# Reshaping a nanobody interface with a Thermoprotei endonuclease

The nanobody considered here covers a patch of a Thermoprotei endonuclease where a helix lies beside strands and their connecting loop. The surface mixes nonpolar side chains with polar and charged ones. All structures and effects on binding come from prediction, not from experiment.

Target: MVAGLLVEDLAEGLLVRLGYVIKERRKKIVFEGVEVAEIDYLAEKEGEKYIVEVKAGRISVNDVRQVYTNSVLVNARPMIIARGYSNASAKVTAEKLGVEVLILDEYLEIVSIDELSAILESVVLSTLSKLLLAGSSLPENIDEEALSAIASSKTYEELKAKLKNPNKIISEFRKLGVFTLSGDFNVLRVQAEIALQKLRLFKIEKRLKEMEEKIS

Starting nanobody: QVQLVESGGGLVQAGGSLRLSCAASGYTDGILIVGWFRQAPGKEREGVAAMYIYDDKPLYADSVKGRFTISRDKGKNTVYLQMDSLKPEDTATYYCAALYKDSDGKPRKQWGQGTQVTVSS

Residues are numbered sequentially along each chain, not by an antibody scheme. Each mutant is built from, and compared with, the best design so far, called the reference.

## A50K

Binder A50, in CDR2, only grazes target V36. Substituting lysine is a predicted loss for binding. The mutant cannot be placed reliably on the target, perhaps because a long, charged chain fits poorly beside valine. Alanine stays.

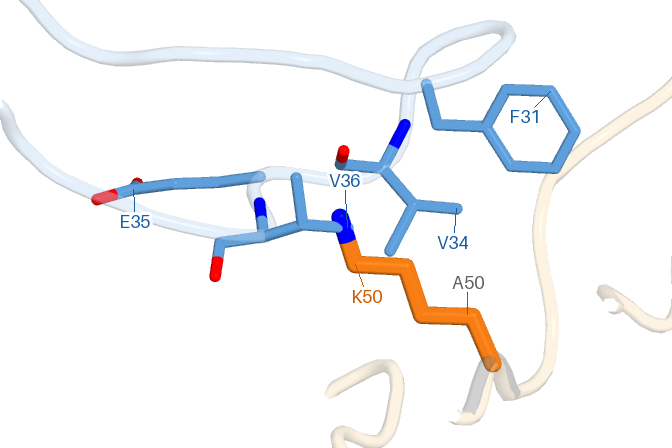
A50K overlaid on the reference pose, with the old side chain gray, the new one orange and target F31, V34, E35 and V36 blue. Here and below, any dashes link polar atoms that lie close in one sampled model; the text goes by what most predictions agree on, which may be fewer bonds.

## I33Q

In CDR1, I33 rests against target F31, T69 and L73. With glutamine introduced, predicted affinity falls. No dependable binding geometry emerges, but a polar amide probably suits this largely nonpolar patch less well. Isoleucine stays.

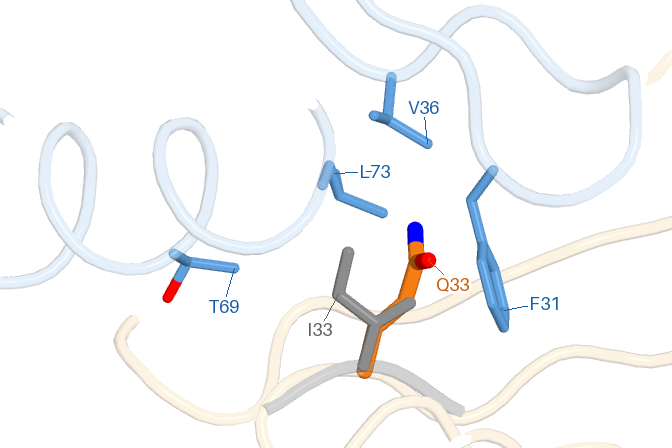
I33Q overlaid on the reference pose, near target F31, T69 and L73.

## L59W

L59, in CDR2, touches target V36. The tryptophan mutant is expected to bind more tightly than the reference. Its larger ring spans target V34, E35 and V36 and hydrogen-bonds to the E35 backbone. This apparently outweighs losing binder Y52's bond to the target V36 backbone and binder K101's contact with target V72. L59W is carried forward.

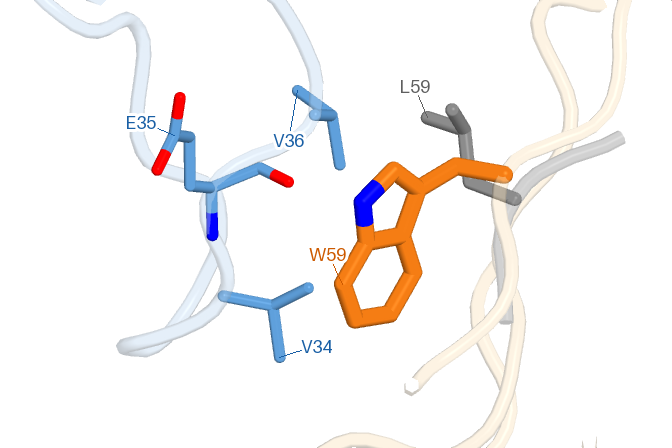
L59W beside target V34, E35 and V36.

## L99Y

L99, in CDR3, nestles among target F31, V72 and L73. With tyrosine here, modelled binding worsens greatly. The mutant has no trustworthy pose; a rigid, hydroxyl-bearing ring may not fit this hydrophobic cluster. Leucine stays.

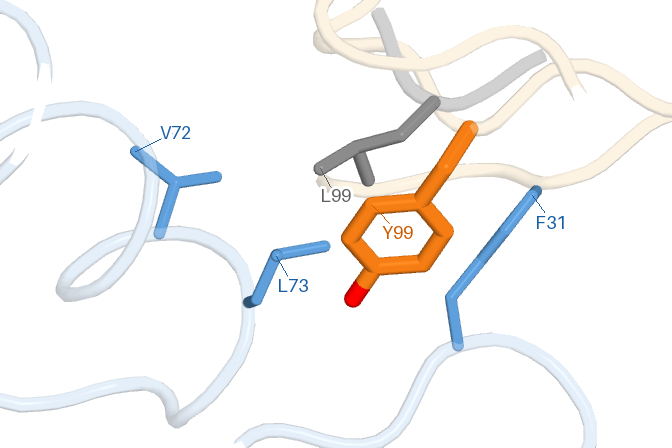
L99Y beside target F31, V72 and L73.

## Y54F

Y54, in CDR2, lies against N62, R65 and Q66 of the target helix. Removing its hydroxyl produces tighter predicted binding. Phenylalanine keeps the same partners, and binder K101 regains target V72. The ring thus seems to do the work, while the hydroxyl may have been costly to withdraw from water. Y54F joins the reference.

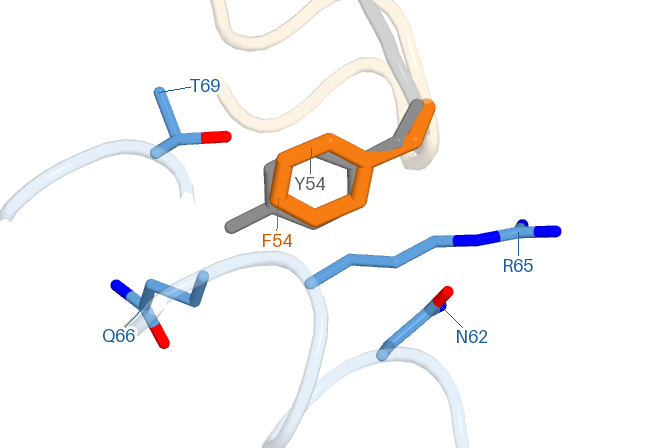
Y54F beside target N62, R65 and Q66.

## L32V

L32, in CDR1, contacts target V72. Relative to the reference, valine greatly weakens the predicted association. It touches target T69 as well as V72, and CDR3 adds contacts, but binder K101 loses a hydrogen bond to target Y68. The shorter, β-branched residue may shift how the loops sit, so extra contacts need not mean improvement. Leucine stays.

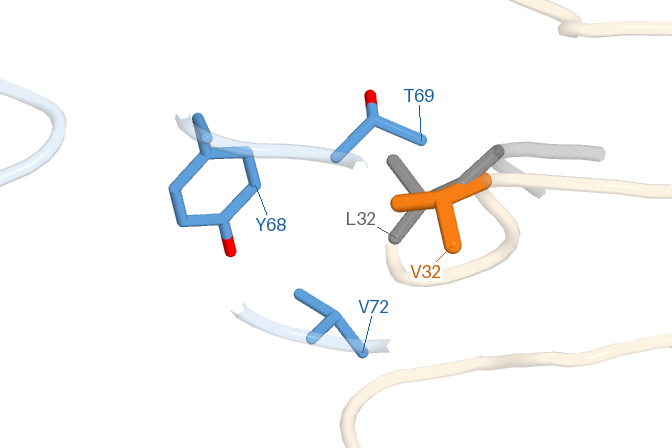
L32V beside target Y68, T69 and V72.

## F54A and W59L

Binder F54 covers target N62, R65 and Q66, while W59 meets target V34 and E35. Substituting alanine and leucine, respectively, is a large predicted loss. No reliable complex results. Both aromatic rings vanish together, so their contributions cannot be separated, and neither substitution is kept.

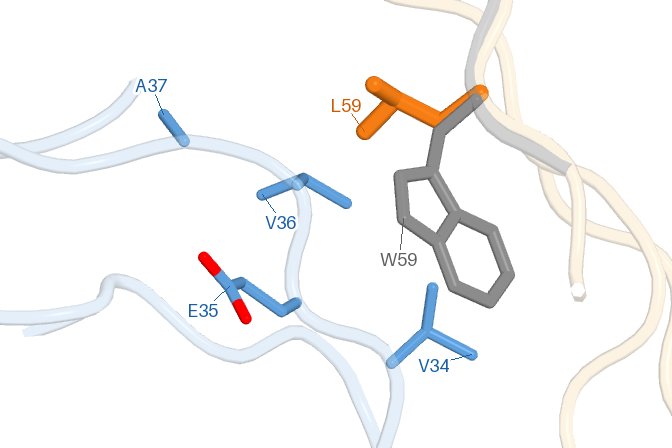
W59L overlaid on the reference pose, near target V34, E35 and V36.

## D55N and K109H

D55, in CDR2, brushes target N62, and K109, in CDR3, forms a salt bridge with target E32. With both substitutions introduced, computed affinity rises. N55 has no persistent partner, whereas H109 lies against target F31 and E32 and hydrogen-bonds to the latter. Either the new packing or removal of the aspartate's charge could help. Both substitutions enter the reference.

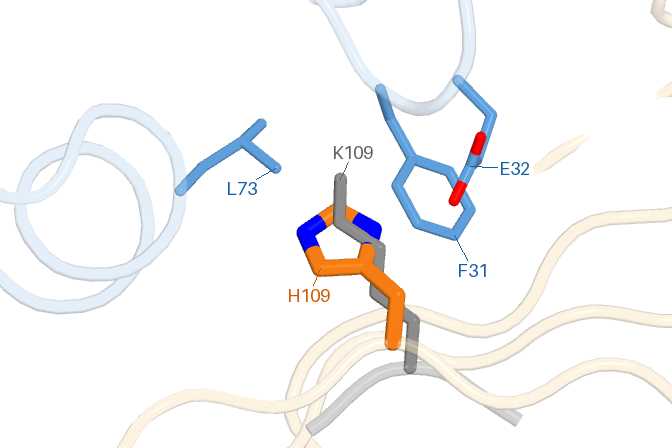
K109H beside target F31, E32 and L73.

## F54I

Binder F54 still spans target N62, R65 and Q66. The isoleucine mutant is expected to bind far less tightly. It reaches only R65, although binder N55 picks up contacts with target N62 and Q66. Hydrophobicity alone seems insufficient: a flat ring probably covers this stretch of helix better. Phenylalanine stays.

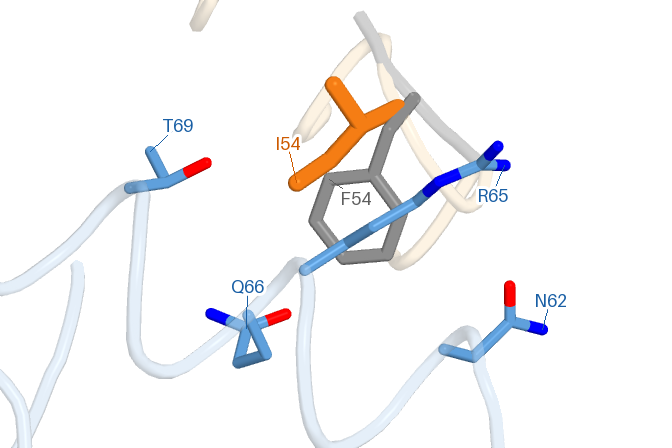
F54I beside target N62, R65 and Q66.

## L32I and F54S

Binder L32 touches target V72, and F54 touches target N62, R65 and Q66. When they become isoleucine and serine, modelled binding worsens sharply. The pose is uncertain. Earlier mutants suggest that either β-branching at 32 or loss of the ring at 54 could be responsible. Neither substitution is kept.

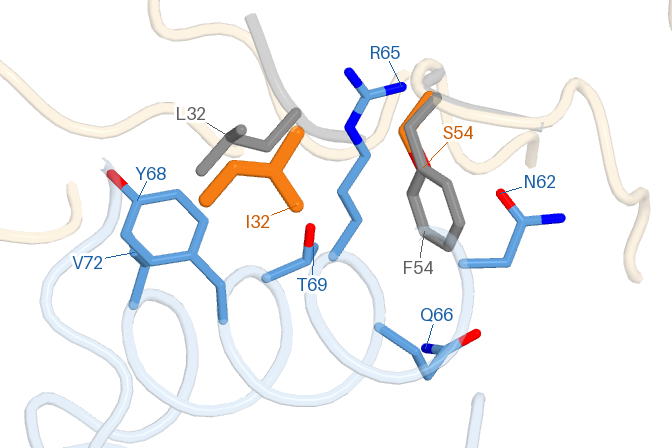
L32I and F54S overlaid on the reference pose, near target N62, R65, Q66 and V72.

## F54W and L99S

Binder F54 sits on target N62, R65 and Q66, and L99 on target F31, V72 and L73. Tryptophan and serine together produce much weaker predicted binding. W54 keeps its partners, but S99 retains only F31, and the contacts of binder I33 and Y52 shift. Lost hydrophobic packing at 99 is a plausible cause, though the bulkier W54 may contribute. The reference is unchanged.

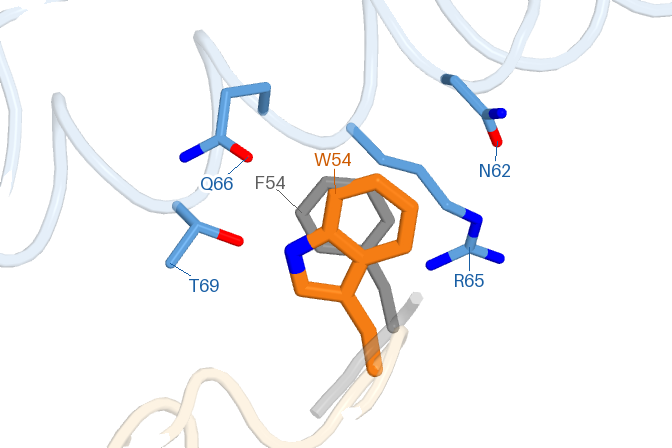
F54W beside target N62, R65 and Q66.

## Y52L

Y52, in CDR2, touches target V36, Q66 and T69 and hydrogen-bonds to N70. Leucine greatly weakens the predicted association. No convincing pose is found. Leucine lacks the hydroxyl and is probably too short to bridge strand and helix. Tyrosine stays.

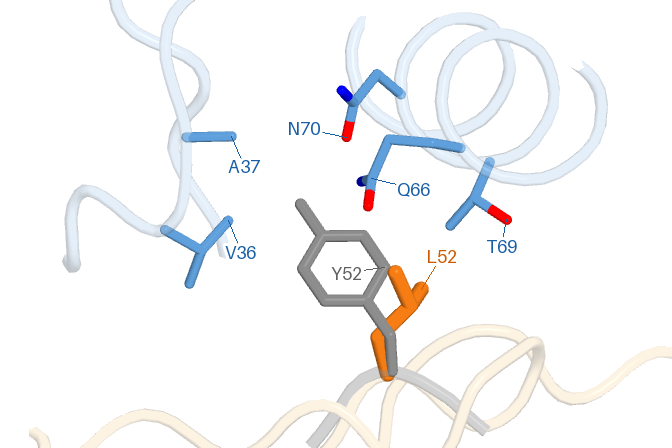
Y52L overlaid on the reference pose, near target V36, Q66, T69 and N70.

## W59L

Binder W59 now touches target V34 and bonds to the E35 backbone. Restoring leucine is a predicted gain. L59 returns to target V36, and binder Y52 recovers its hydrogen bond to that residue's backbone. Since the opposite substitution helped earlier, the preference here probably depends on the intervening changes at 54, 55 and 109. Leucine is carried forward.

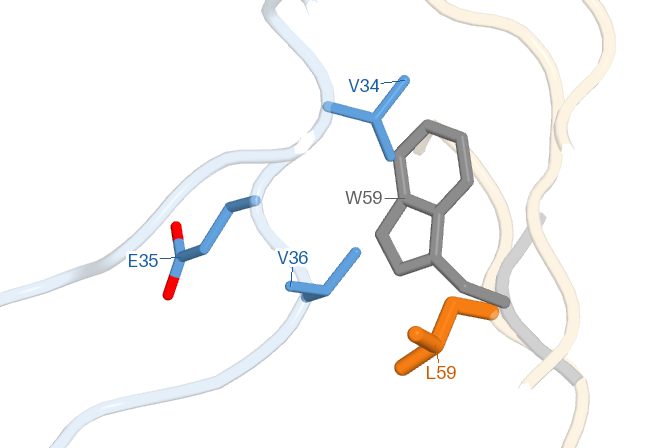
W59L beside target V34, E35 and V36.

## P107A

P107, in CDR3, makes only glancing contact with target V72. With alanine introduced, predicted affinity holds about steady. Alanine is just as peripheral, which may explain the tolerance. Binder K101 loses its bond to target Y68, suggesting that this loss alone does not explain L32V. The reference keeps proline.

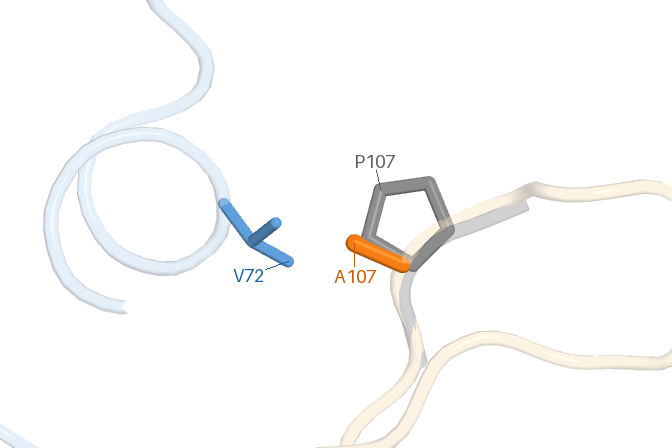
P107A beside target V72.

## I33P

Binder I33 now rests on target F31 and T69. The proline mutant is expected to bind far less tightly. It has no dependable pose; proline restricts the backbone and removes an amide hydrogen, which may distort CDR1. Isoleucine stays.

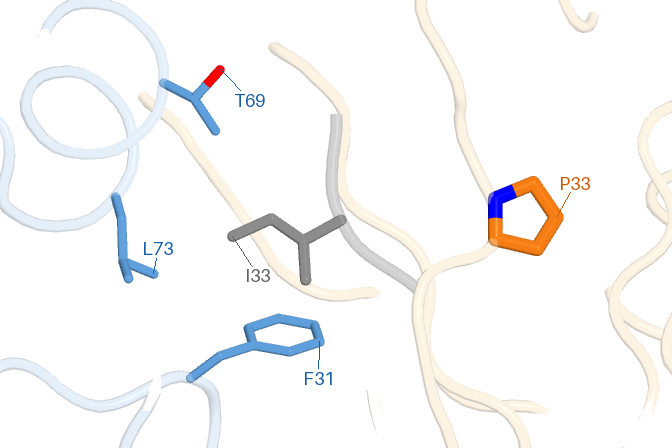
I33P overlaid on the reference pose, near target F31, T69 and L73.

## Y52D and L99W

Binder Y52 hydrogen-bonds to target Q66, N70 and the V36 backbone, while L99 contacts target F31, V72 and L73. With aspartate and tryptophan in their places, modelled binding worsens greatly. The mutant cannot be positioned with confidence. Aspartate may be too short and charged, and tryptophan too bulky, but their effects are not separated. Neither is kept.

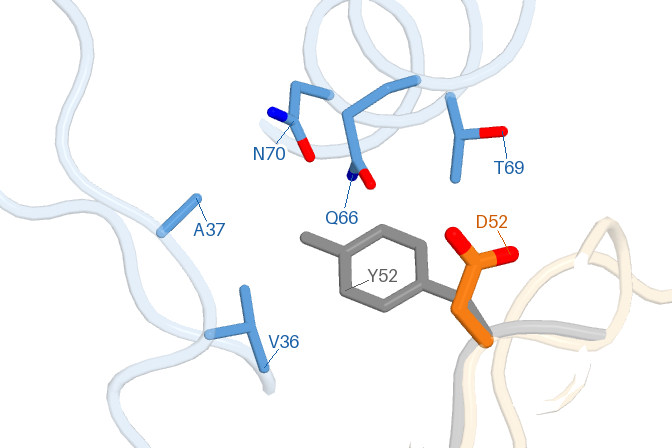
Y52D overlaid on the reference pose, near target V36, Q66, T69 and N70.

## D29S, P58A and H109K

D29 in CDR1 and P58 in CDR2 have no lasting target contacts, while binder H109 engages target F31 and E32. Together, the three substitutions produce tighter predicted binding. S29 and A58 remain without partners, and K109 restores the E32 salt bridge while touching F31. Binder A50, N55 and K101 gain contacts with target V34, N62 and Y68, respectively. The loops may have settled differently, but no single substitution can be credited. All three are kept.

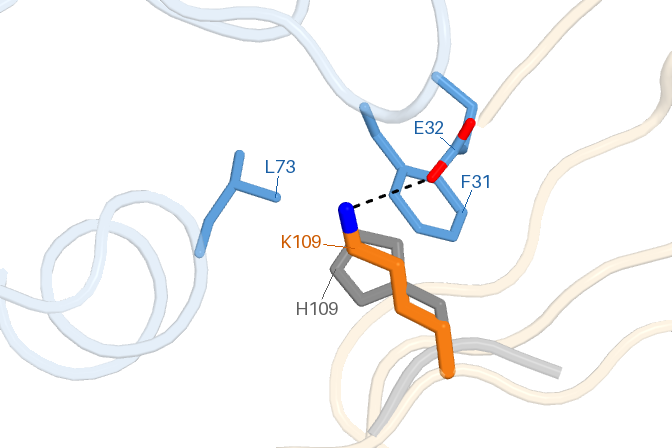
H109K beside target F31, E32 and L73.

## What the predictions favor

The best design overall is: QVQLVESGGGLVQAGGSLRLSCAASGYTSGILIVGWFRQAPGKEREGVAAMYIFNDKALYADSVKGRFTISRDKGKNTVYLQMDSLKPEDTATYYCAALYKDSDGKPRKQWGQGTQVTVSS

It differs from the start by D29S, Y54F, D55N and P58A, and is predicted to bind far better.

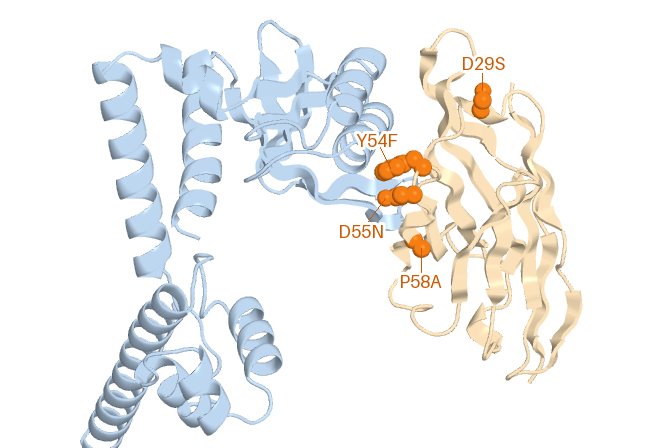
The final complex, with the target pale blue, the binder pale orange and side chains that differ from the start as orange spheres.

The predictions favor aliphatic binder residues against the target patch formed by F31, T69, V72 and L73: leucine at 32 and 99, and isoleucine at 33. Framework F37 adjoins them, touching target F31, E32 and V34. CDR2 does best with two rings, a tyrosine at 52 that links strand to helix and hydrogen-bonds to target Q66 and N70, and a phenylalanine at 54 over target N62, R65 and Q66.

Binder position 109 supplies a polar partner for target E32, with lysine and histidine each appearing in improved designs. Position 59 takes leucine or tryptophan, apparently according to context, so early choices deserve retesting. The predictions argue against lysine in place of the small A50, valine at 32, glutamine or proline at 33, an aromatic ring at 99, and removal of the ring at either 52 or 54.